Biochemist: The target is the archaeal molybdenum cofactor biosynthesis protein MoaE: MIRVTKNDFSVEEELRHLKNPSVGGIVTFVGVVRAESEERLVDSMEIEVYPEMAEKQLQIIRGEAIKKFSVEEILIVHRYGDLMVGDNIVLIAVSARHRDSAFDACRYVIDELKKRVPIWKKEHTPTGACWVEVGRPDEN

The starting minibinder is: MKEFRKYIQEVLKEETEENFEKAKKDLQEQYEYFNSLLEKGEMNDEARDEFFQFGVIVMEVGRNHPELKPFIDDLKDKLIAIVKKLMQ

Folding the sequences together gives this model.
């Protein structure tokens, strides 16, 4: 289940989509806009993406993770547009029979997303705006 | 784009000023190719896939070669402009 959207989302409501009698655990990652990045105060974040193509690539990553780790379902919701400090950026939720598989798949999805999906983040600070590099050491 | 990705990785294996200028030139030419397709109305599904993969390459270069940040930031702005037109 993949969605790339400008709209905010409810983590609780999204997790209802993972209800299944065979699920023993759900692992979630929620990325949020931080107030500080690389010792700079962040006012807001602008996220740019090609939504249709990002969804297509995320579907491929999802399929790989399901096959590799034998998990039940993977939900990915990624926002774009103008976000404020504290806003949710991304939800990755993995449902599985066993928790080890869910953790491994979640980590795989996060890492592959950062490598294979151009999602460009511009931080607005009191001194100006700058693009940030995906996968830098202090990125969520 | 797989062959172009390998080519750019090989060019930037040694971070010399000559190699930086070569990479900038070749990245700029790839942008101009996609922008030409956009202006002609020729961005079909295959071209859109290739353009998306070019975005991956630009992201990798920016991550791995901070010395190129001013160029990569400018190129990002140009690629985003193409994306916005494709979304219309």
């Amino acid at each position: 289940m993949i969605r790339v959207t400008k709209n905010d989302f409810s983590v609780e409501e999204e997790l209802r989509h993972l209800k299944n009698p065979s699920v023993g655990g759900i692992v979630t990652f929620v990325g949020v806009v931080r107030a500080e990045s690389e010792e700079r105060l962040v006012d807001s974040m602008e996220i740019e993406v090609y939504p249709e193509m990002a969804e297509k690539q995320l579907q491929i990553i999802r399929g790989e993770a399901i096959k590799k780790f034998s998990v039940e379902e993977i939900l990915i919701v990624h926002r774009y547009g103008d976000l404020m400090v504290g806003d949710n950026i991304v939800l990755i939720a993995v449902s599985a029979r066993h928790r080890d598989s869910a953790f491994d798949a979640c980590r795989y999805v996060i890492d592959e997303l950062k490598k294979r999906v151009p999602i460009w983040k511009k931080e607005h600070t009191p001194t100006g705006a700058c693009w940030v590099e995906v996968g830098r050491p202090d990125e969520n | 784009m797989k062959e172009f990705r390998k080519y750019i990785q090989e060019v930037l294996k040694e971070e010399t000023e000559e190699n930086f200028e070569k990479a900038k030139k070749d990245l700029q030419e790839q942008y101009e190719y996609f922008n030409s397709l956009l202006e002609k109305g020729e961005m079909n599904d295959e071209a859109r896939d290739e353009f998306f993969q070019f975005g991956v390459i630009v992201m990798e270069v920016g991550r791995n070669h901070p010395e190129l940040k001013p160029f990569i930031d400018d190129l990002k702005d140009k690629l985003i402009a193409i994306v916005k037109k494709l979304m219309q």

Structural biologist: All the structures and binding outcomes we discuss are computed predictions, not measurements.

Biochemist: The first variant is F52M, on binder helix 3. The phenylalanine lies against target M53, A54, Q57, V117 and P118. How does methionine fare?

Structural biologist: Predicted binding is weaker. Methionine still reaches target M53, Q57 and P118 but loses A54 and V117, probably because a slim chain covers this largely nonpolar patch less fully than a ring. F52 stays.

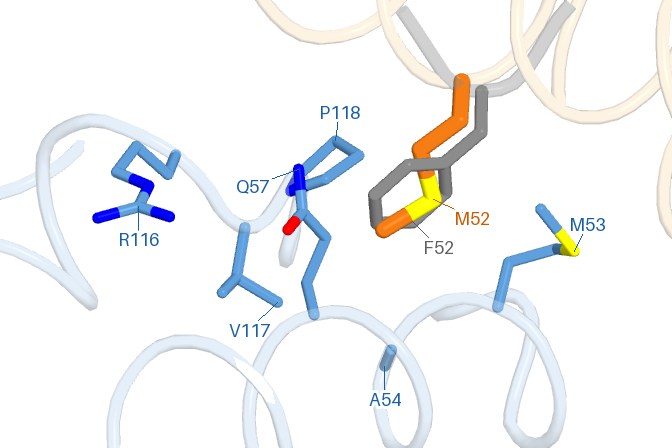
Binder mutation F52M, with the old side chain gray, the new one orange, and target residues including M53, Q57 and P118 blue. Only one of the repeated predictions is pictured each time, with dashes for its possible hydrogen bonds; the text goes by what most predictions agree on, which may be fewer bonds.

Biochemist: On the same helix, D49 touches target M53 and forms a salt bridge with target K56. What does D49E do?

Structural biologist: Computed binding goes up, making this the current lead. Glutamate keeps both interactions, and binder F52 gains contact with target Y50. The extra methylene may let the charges pair while the helix settles more comfortably.

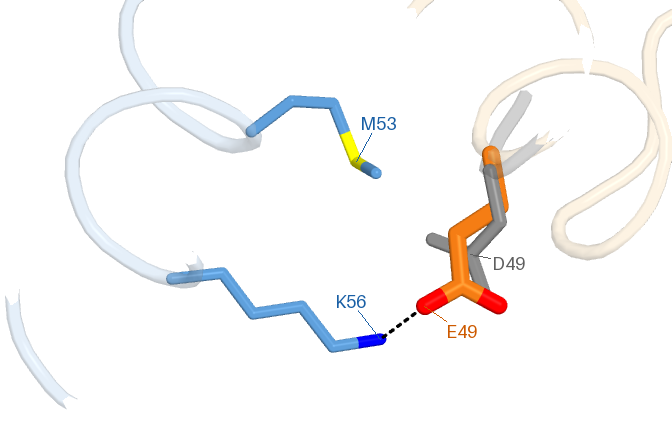
Binder mutation D49E beside target M53 and K56.

Biochemist: G55, also on helix 3, only grazes target P118 and W120. What about G55I?

Structural biologist: That brings a large predicted loss, so glycine stays. Isoleucine does rest against both residues, but binder R48 loses its hydrogen bond to target Y50, and binder F52 loses target Y50 and V117. A side chain branched so near the backbone may wedge its neighbors away from the target.

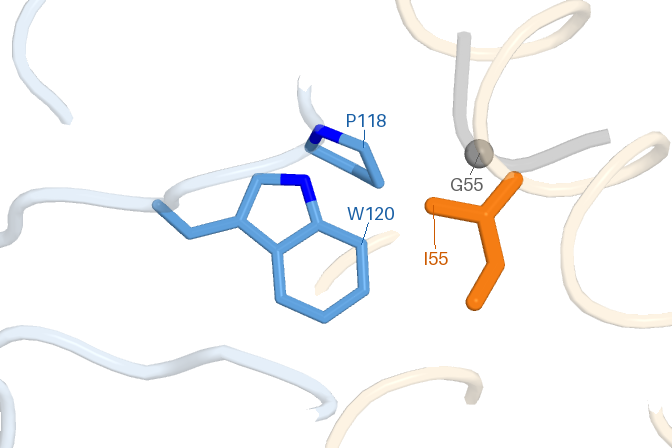
Binder mutation G55I with target P118 and W120.

Biochemist: In the current lead, F52 touches target Y50, M53, A54, Q57, V117 and P118. How does F52I compare?

Structural biologist: Predicted binding is far weaker, and the variant is dropped. Isoleucine retains only target Y50, M53 and P118. Being hydrophobic seems insufficient here without the ring's reach and breadth.

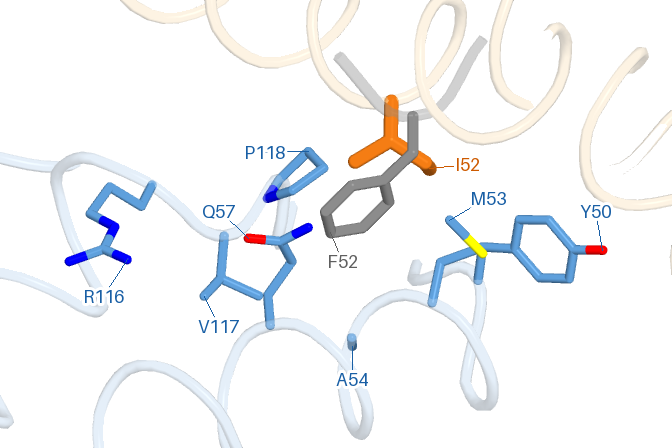
Binder mutation F52I among target Y50, M53, A54, Q57, V117 and P118.

Biochemist: Further along helix 3, R63 sits lightly against target K114, E133, V134 and G135. What happens with R63V?

Structural biologist: Computed binding goes down, so arginine remains. Valine makes contact with target V134, and binder K69 gains a salt bridge to target E133, which leaves the drop unexplained. Possibly a longer, polar side chain better suits this edge of the site.

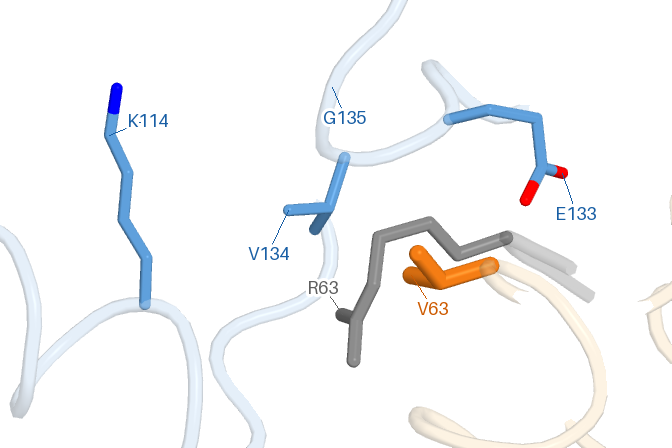
Binder mutation R63V near target K114, E133, V134 and G135.

Biochemist: On binder helix 4, K76 lies along target W120 and W131 and pairs with target E133. What does K76Q give?

Structural biologist: A large predicted loss, and lysine is kept. Glutamine touches target W120 but gives up W131 and the salt bridge, while binder K84 loses its pairing with target E48. Lysine probably fits because its hydrocarbon stem covers the tryptophans and its positive tip complements the acidic surroundings.

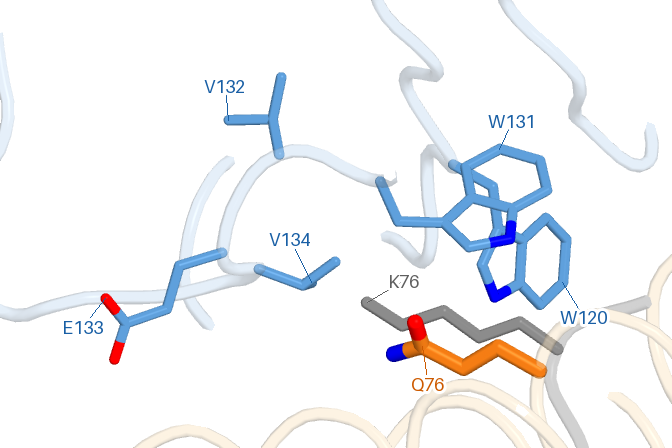
Binder mutation K76Q with target W120, W131 and E133.

Biochemist: Back on helix 3, M59 contacts target P118 and V134. How does M59Q turn out?

Structural biologist: Predicted binding is stronger, and the current lead becomes D49E/M59Q. Glutamine hydrogen bonds to the target's K114 backbone and to W120, while resting against W120 and V134. Its amide likely satisfies polar groups that methionine cannot, with enough chain left for nonpolar contact.

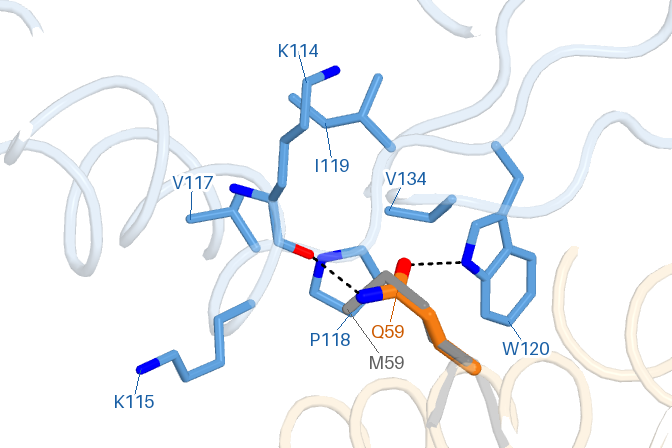
Binder mutation M59Q among target K114, P118, W120 and V134.

Biochemist: Binder F52 still spans target Y50, M53, A54, Q57, V117 and P118. What is the effect of F52R?

Structural biologist: Computed binding falls sharply, so F52 is retained. Arginine reaches target M53, Q57 and P118 and hydrogen bonds to the R116 backbone, but loses Y50, A54 and V117. Binder E49 also lets go of target M53 and K56. The new bond apparently cannot make up for poorer coverage and a charge in a greasy patch.

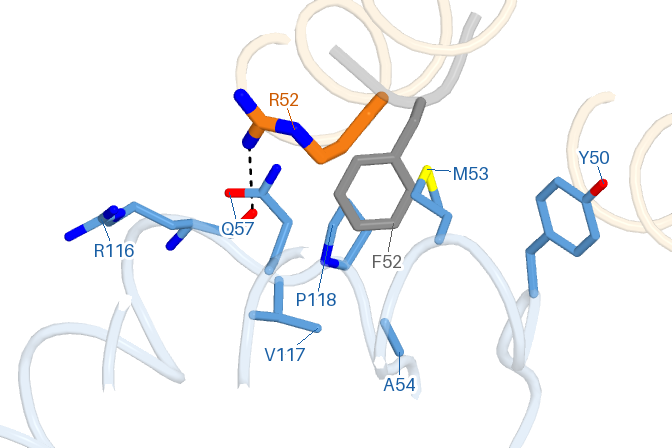
Binder mutation F52R with target M53, Q57, R116 and P118.

Biochemist: Binder G55 is still only skimming target P118 and W120. What about G55M?

Structural biologist: It gives a predicted gain, so the current lead is now D49E/G55M/M59Q. Methionine settles onto both target rings, and binder D73 gains a backbone hydrogen bond with target W131. An unbranched, flexible chain may fill the gap without the disruption seen with isoleucine. That comparison is imperfect, though, because the isoleucine variant has M59 nearby and this one has Q59.

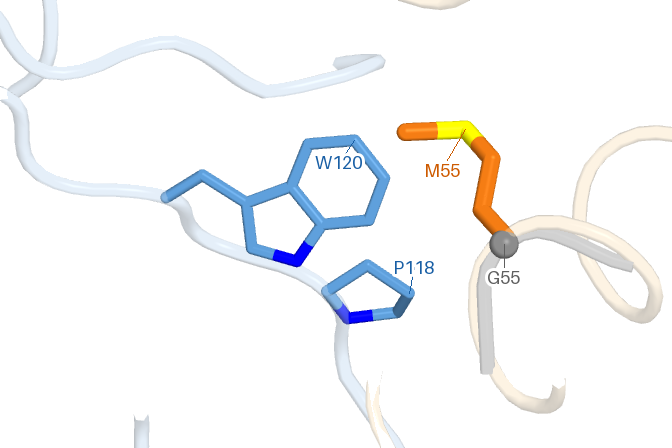
Binder mutation G55M beside target P118 and W120.

Biochemist: K69, on helix 4, hydrogen bonds to the target's W131 backbone and forms a salt bridge with its E133. What follows from K69Q?

Structural biologist: Predicted binding is about the same, and the mutation is not carried forward. Glutamine has no lasting contact with the target, and binder R63 loses its backbone hydrogen bond with target E133. These interactions may be worth little because water competes for them.

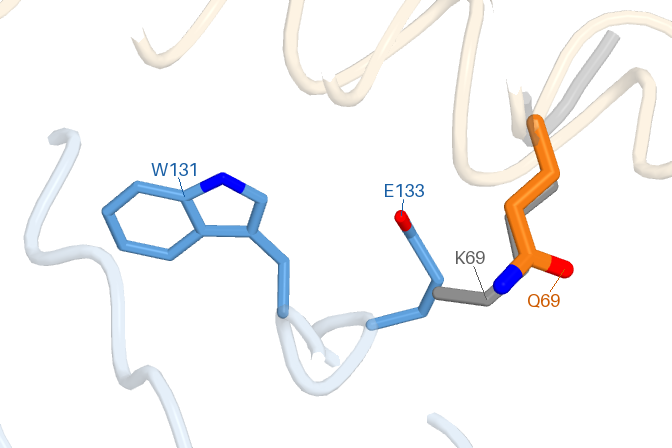
Binder mutation K69Q near target W131 and E133.

Biochemist: Binder Q59 bonds to the target's K114 backbone and W120, and leans on W120 and V134. How does Q59H do?

Structural biologist: Computed binding holds level, so glutamine stays. Histidine keeps those interactions, touches target V117 and P118, and bonds to the V117 backbone. Other contacts shift both ways: binder M55 gains target Y50, for example, while binder F52 loses target V117. The changes may cancel, with either side chain meeting the local need for hydrogen bonds.

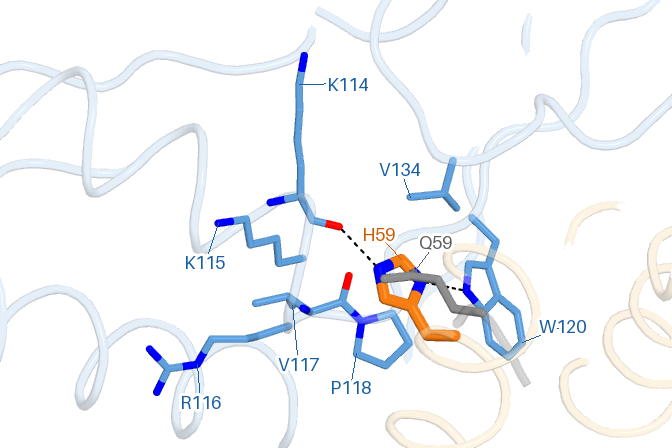
Binder mutation Q59H among target K114, V117, P118, W120 and V134.

Biochemist: In the current lead, K76 lies against target W120 and W131, without its earlier salt bridge. And with K76R?

Structural biologist: There is no real predicted change, and K76 remains. Arginine covers both tryptophans and pairs with target E133. Since restoring that bridge adds nothing evident, what counts may be a long, positive side chain spanning both rings.

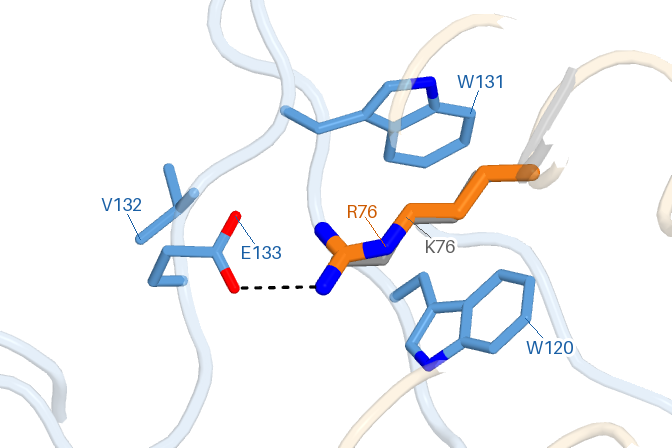
Binder mutation K76R with target W120, W131 and E133.

Biochemist: R48, on helix 3, hydrogen bonds to target Y50. What does R48K do?

Structural biologist: Predicted binding hardly moves, and the current lead stands. Lysine loses the bond and only brushes target Y50 and M53. That suggests the bond contributes little, and is unlikely by itself to explain the G55I result.

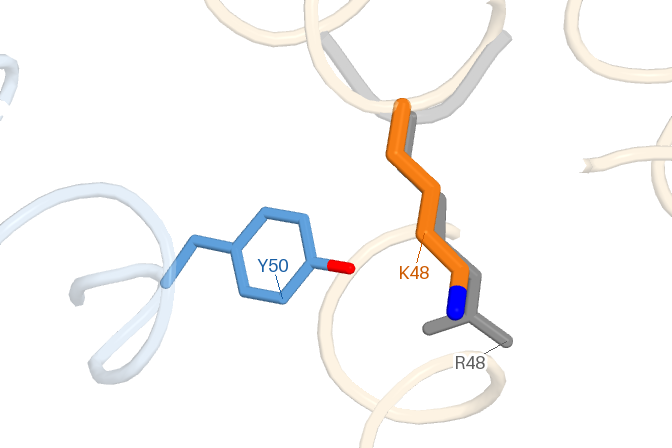
Binder mutation R48K beside target Y50.

Biochemist: Binder E49 touches target M53 and pairs with target K56. What happens when E49R reverses the charge?

Structural biologist: Computed binding is essentially unchanged, so E49 is kept. Arginine loses the salt bridge but still lies against target M53. Glutamate's advantage over aspartate may therefore owe more to length than to charge.

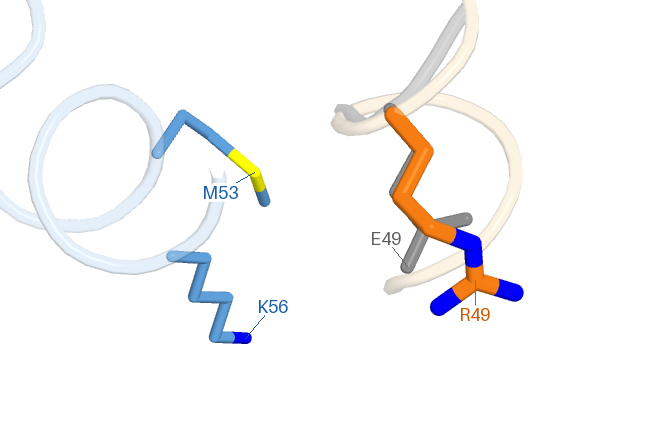
Binder mutation E49R with target M53 and K56.

Biochemist: L79, on helix 4, rests against target W120. How does L79W fare?

Structural biologist: The result is a predicted loss, and leucine stays. Tryptophan also touches target W120. Binder V58 and R63 gain contacts with target W120 and V134 respectively, while binder F52 loses target V117. The bulk may shift the fit, but the contacts offer no clear explanation.

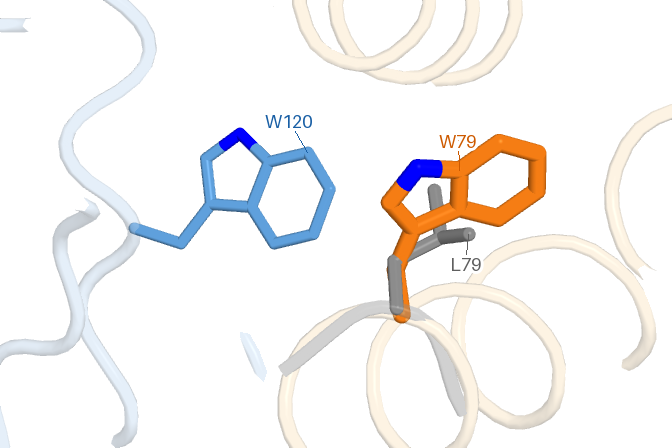
Binder mutation L79W next to target W120.

Biochemist: Binder R63 now has a backbone hydrogen bond with target E133. What about R63Q?

Structural biologist: Predicted binding is comparable, so R63 remains. Glutamine keeps that bond, touches target V134 and bonds to its backbone, while binder K69 loses its salt bridge to target E133. Set beside valine, this suggests a preference for a longer polar chain, charged or not.

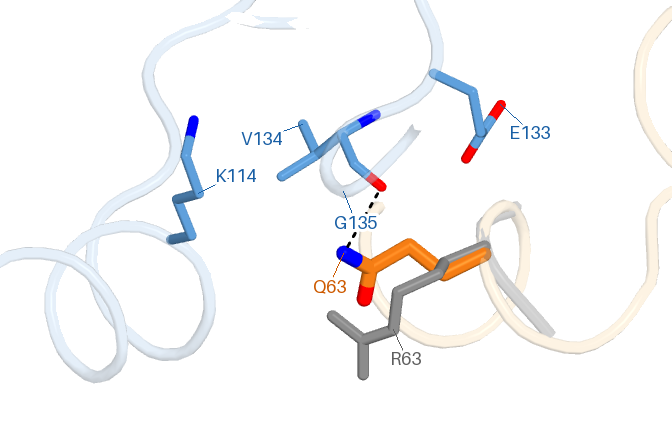
Binder mutation R63Q near target K114, E133, V134 and G135.

Biochemist: I80, on helix 4, contacts target E48, W120 and W131. What does I80V change?

Structural biologist: Computed binding stays about where it is, and I80 is retained. Valine reaches the same residues, so isoleucine's extra carbon appears dispensable.

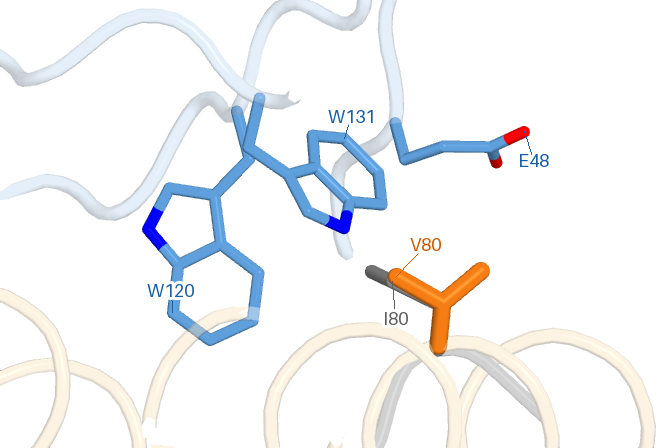
Binder mutation I80V with target E48, W120 and W131.

Biochemist: Which design comes out best overall?

Structural biologist: D49E/G55M/M59Q, with a confidently modeled interface and far stronger predicted binding than the start. Its sequence is: MKEFRKYIQEVLKEETEENFEKAKKDLQEQYEYFNSLLEKGEMNDEAREEFFQFMVIVQEVGRNHPELKPFIDDLKDKLIAIVKKLMQ

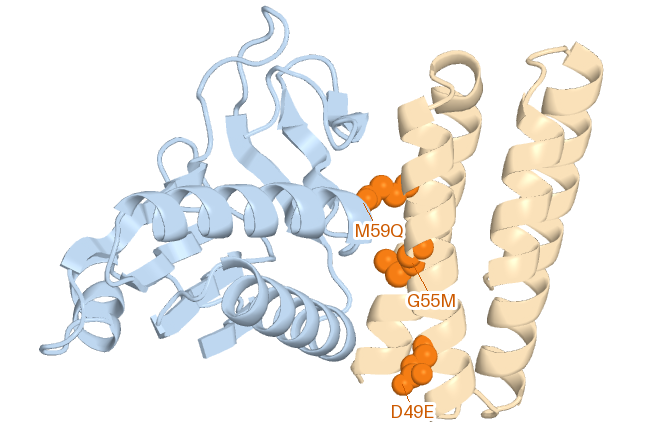
The whole final complex, with the target pale blue, the binder pale orange, and the side chains changed by D49E/G55M/M59Q as orange spheres.

Biochemist: So what does this target want from a binder?

Structural biologist: The predictions favor close coverage of the target's nonpolar surface around M53, P118, W120 and W131. On binder helix 3, that means phenylalanine at 52, a flexible hydrophobic chain such as methionine at 55, and glutamine or histidine at 59 to hydrogen bond with the target's backbone and W120. Longer polar side chains suit 49 and 63, with no particular charge required.

On helix 4, they favor lysine or arginine at 76 across the target's tryptophans, leucine at 79, and isoleucine or valine at 80. The polar contacts from binder 48 and 69 look individually expendable.

They argue against methionine, isoleucine or arginine at 52, valine at 63, glutamine at 76, tryptophan at 79 and, at least alongside M59, isoleucine at 55. An added contact is no guarantee of a predicted gain, especially when it disturbs the fit around binder F52.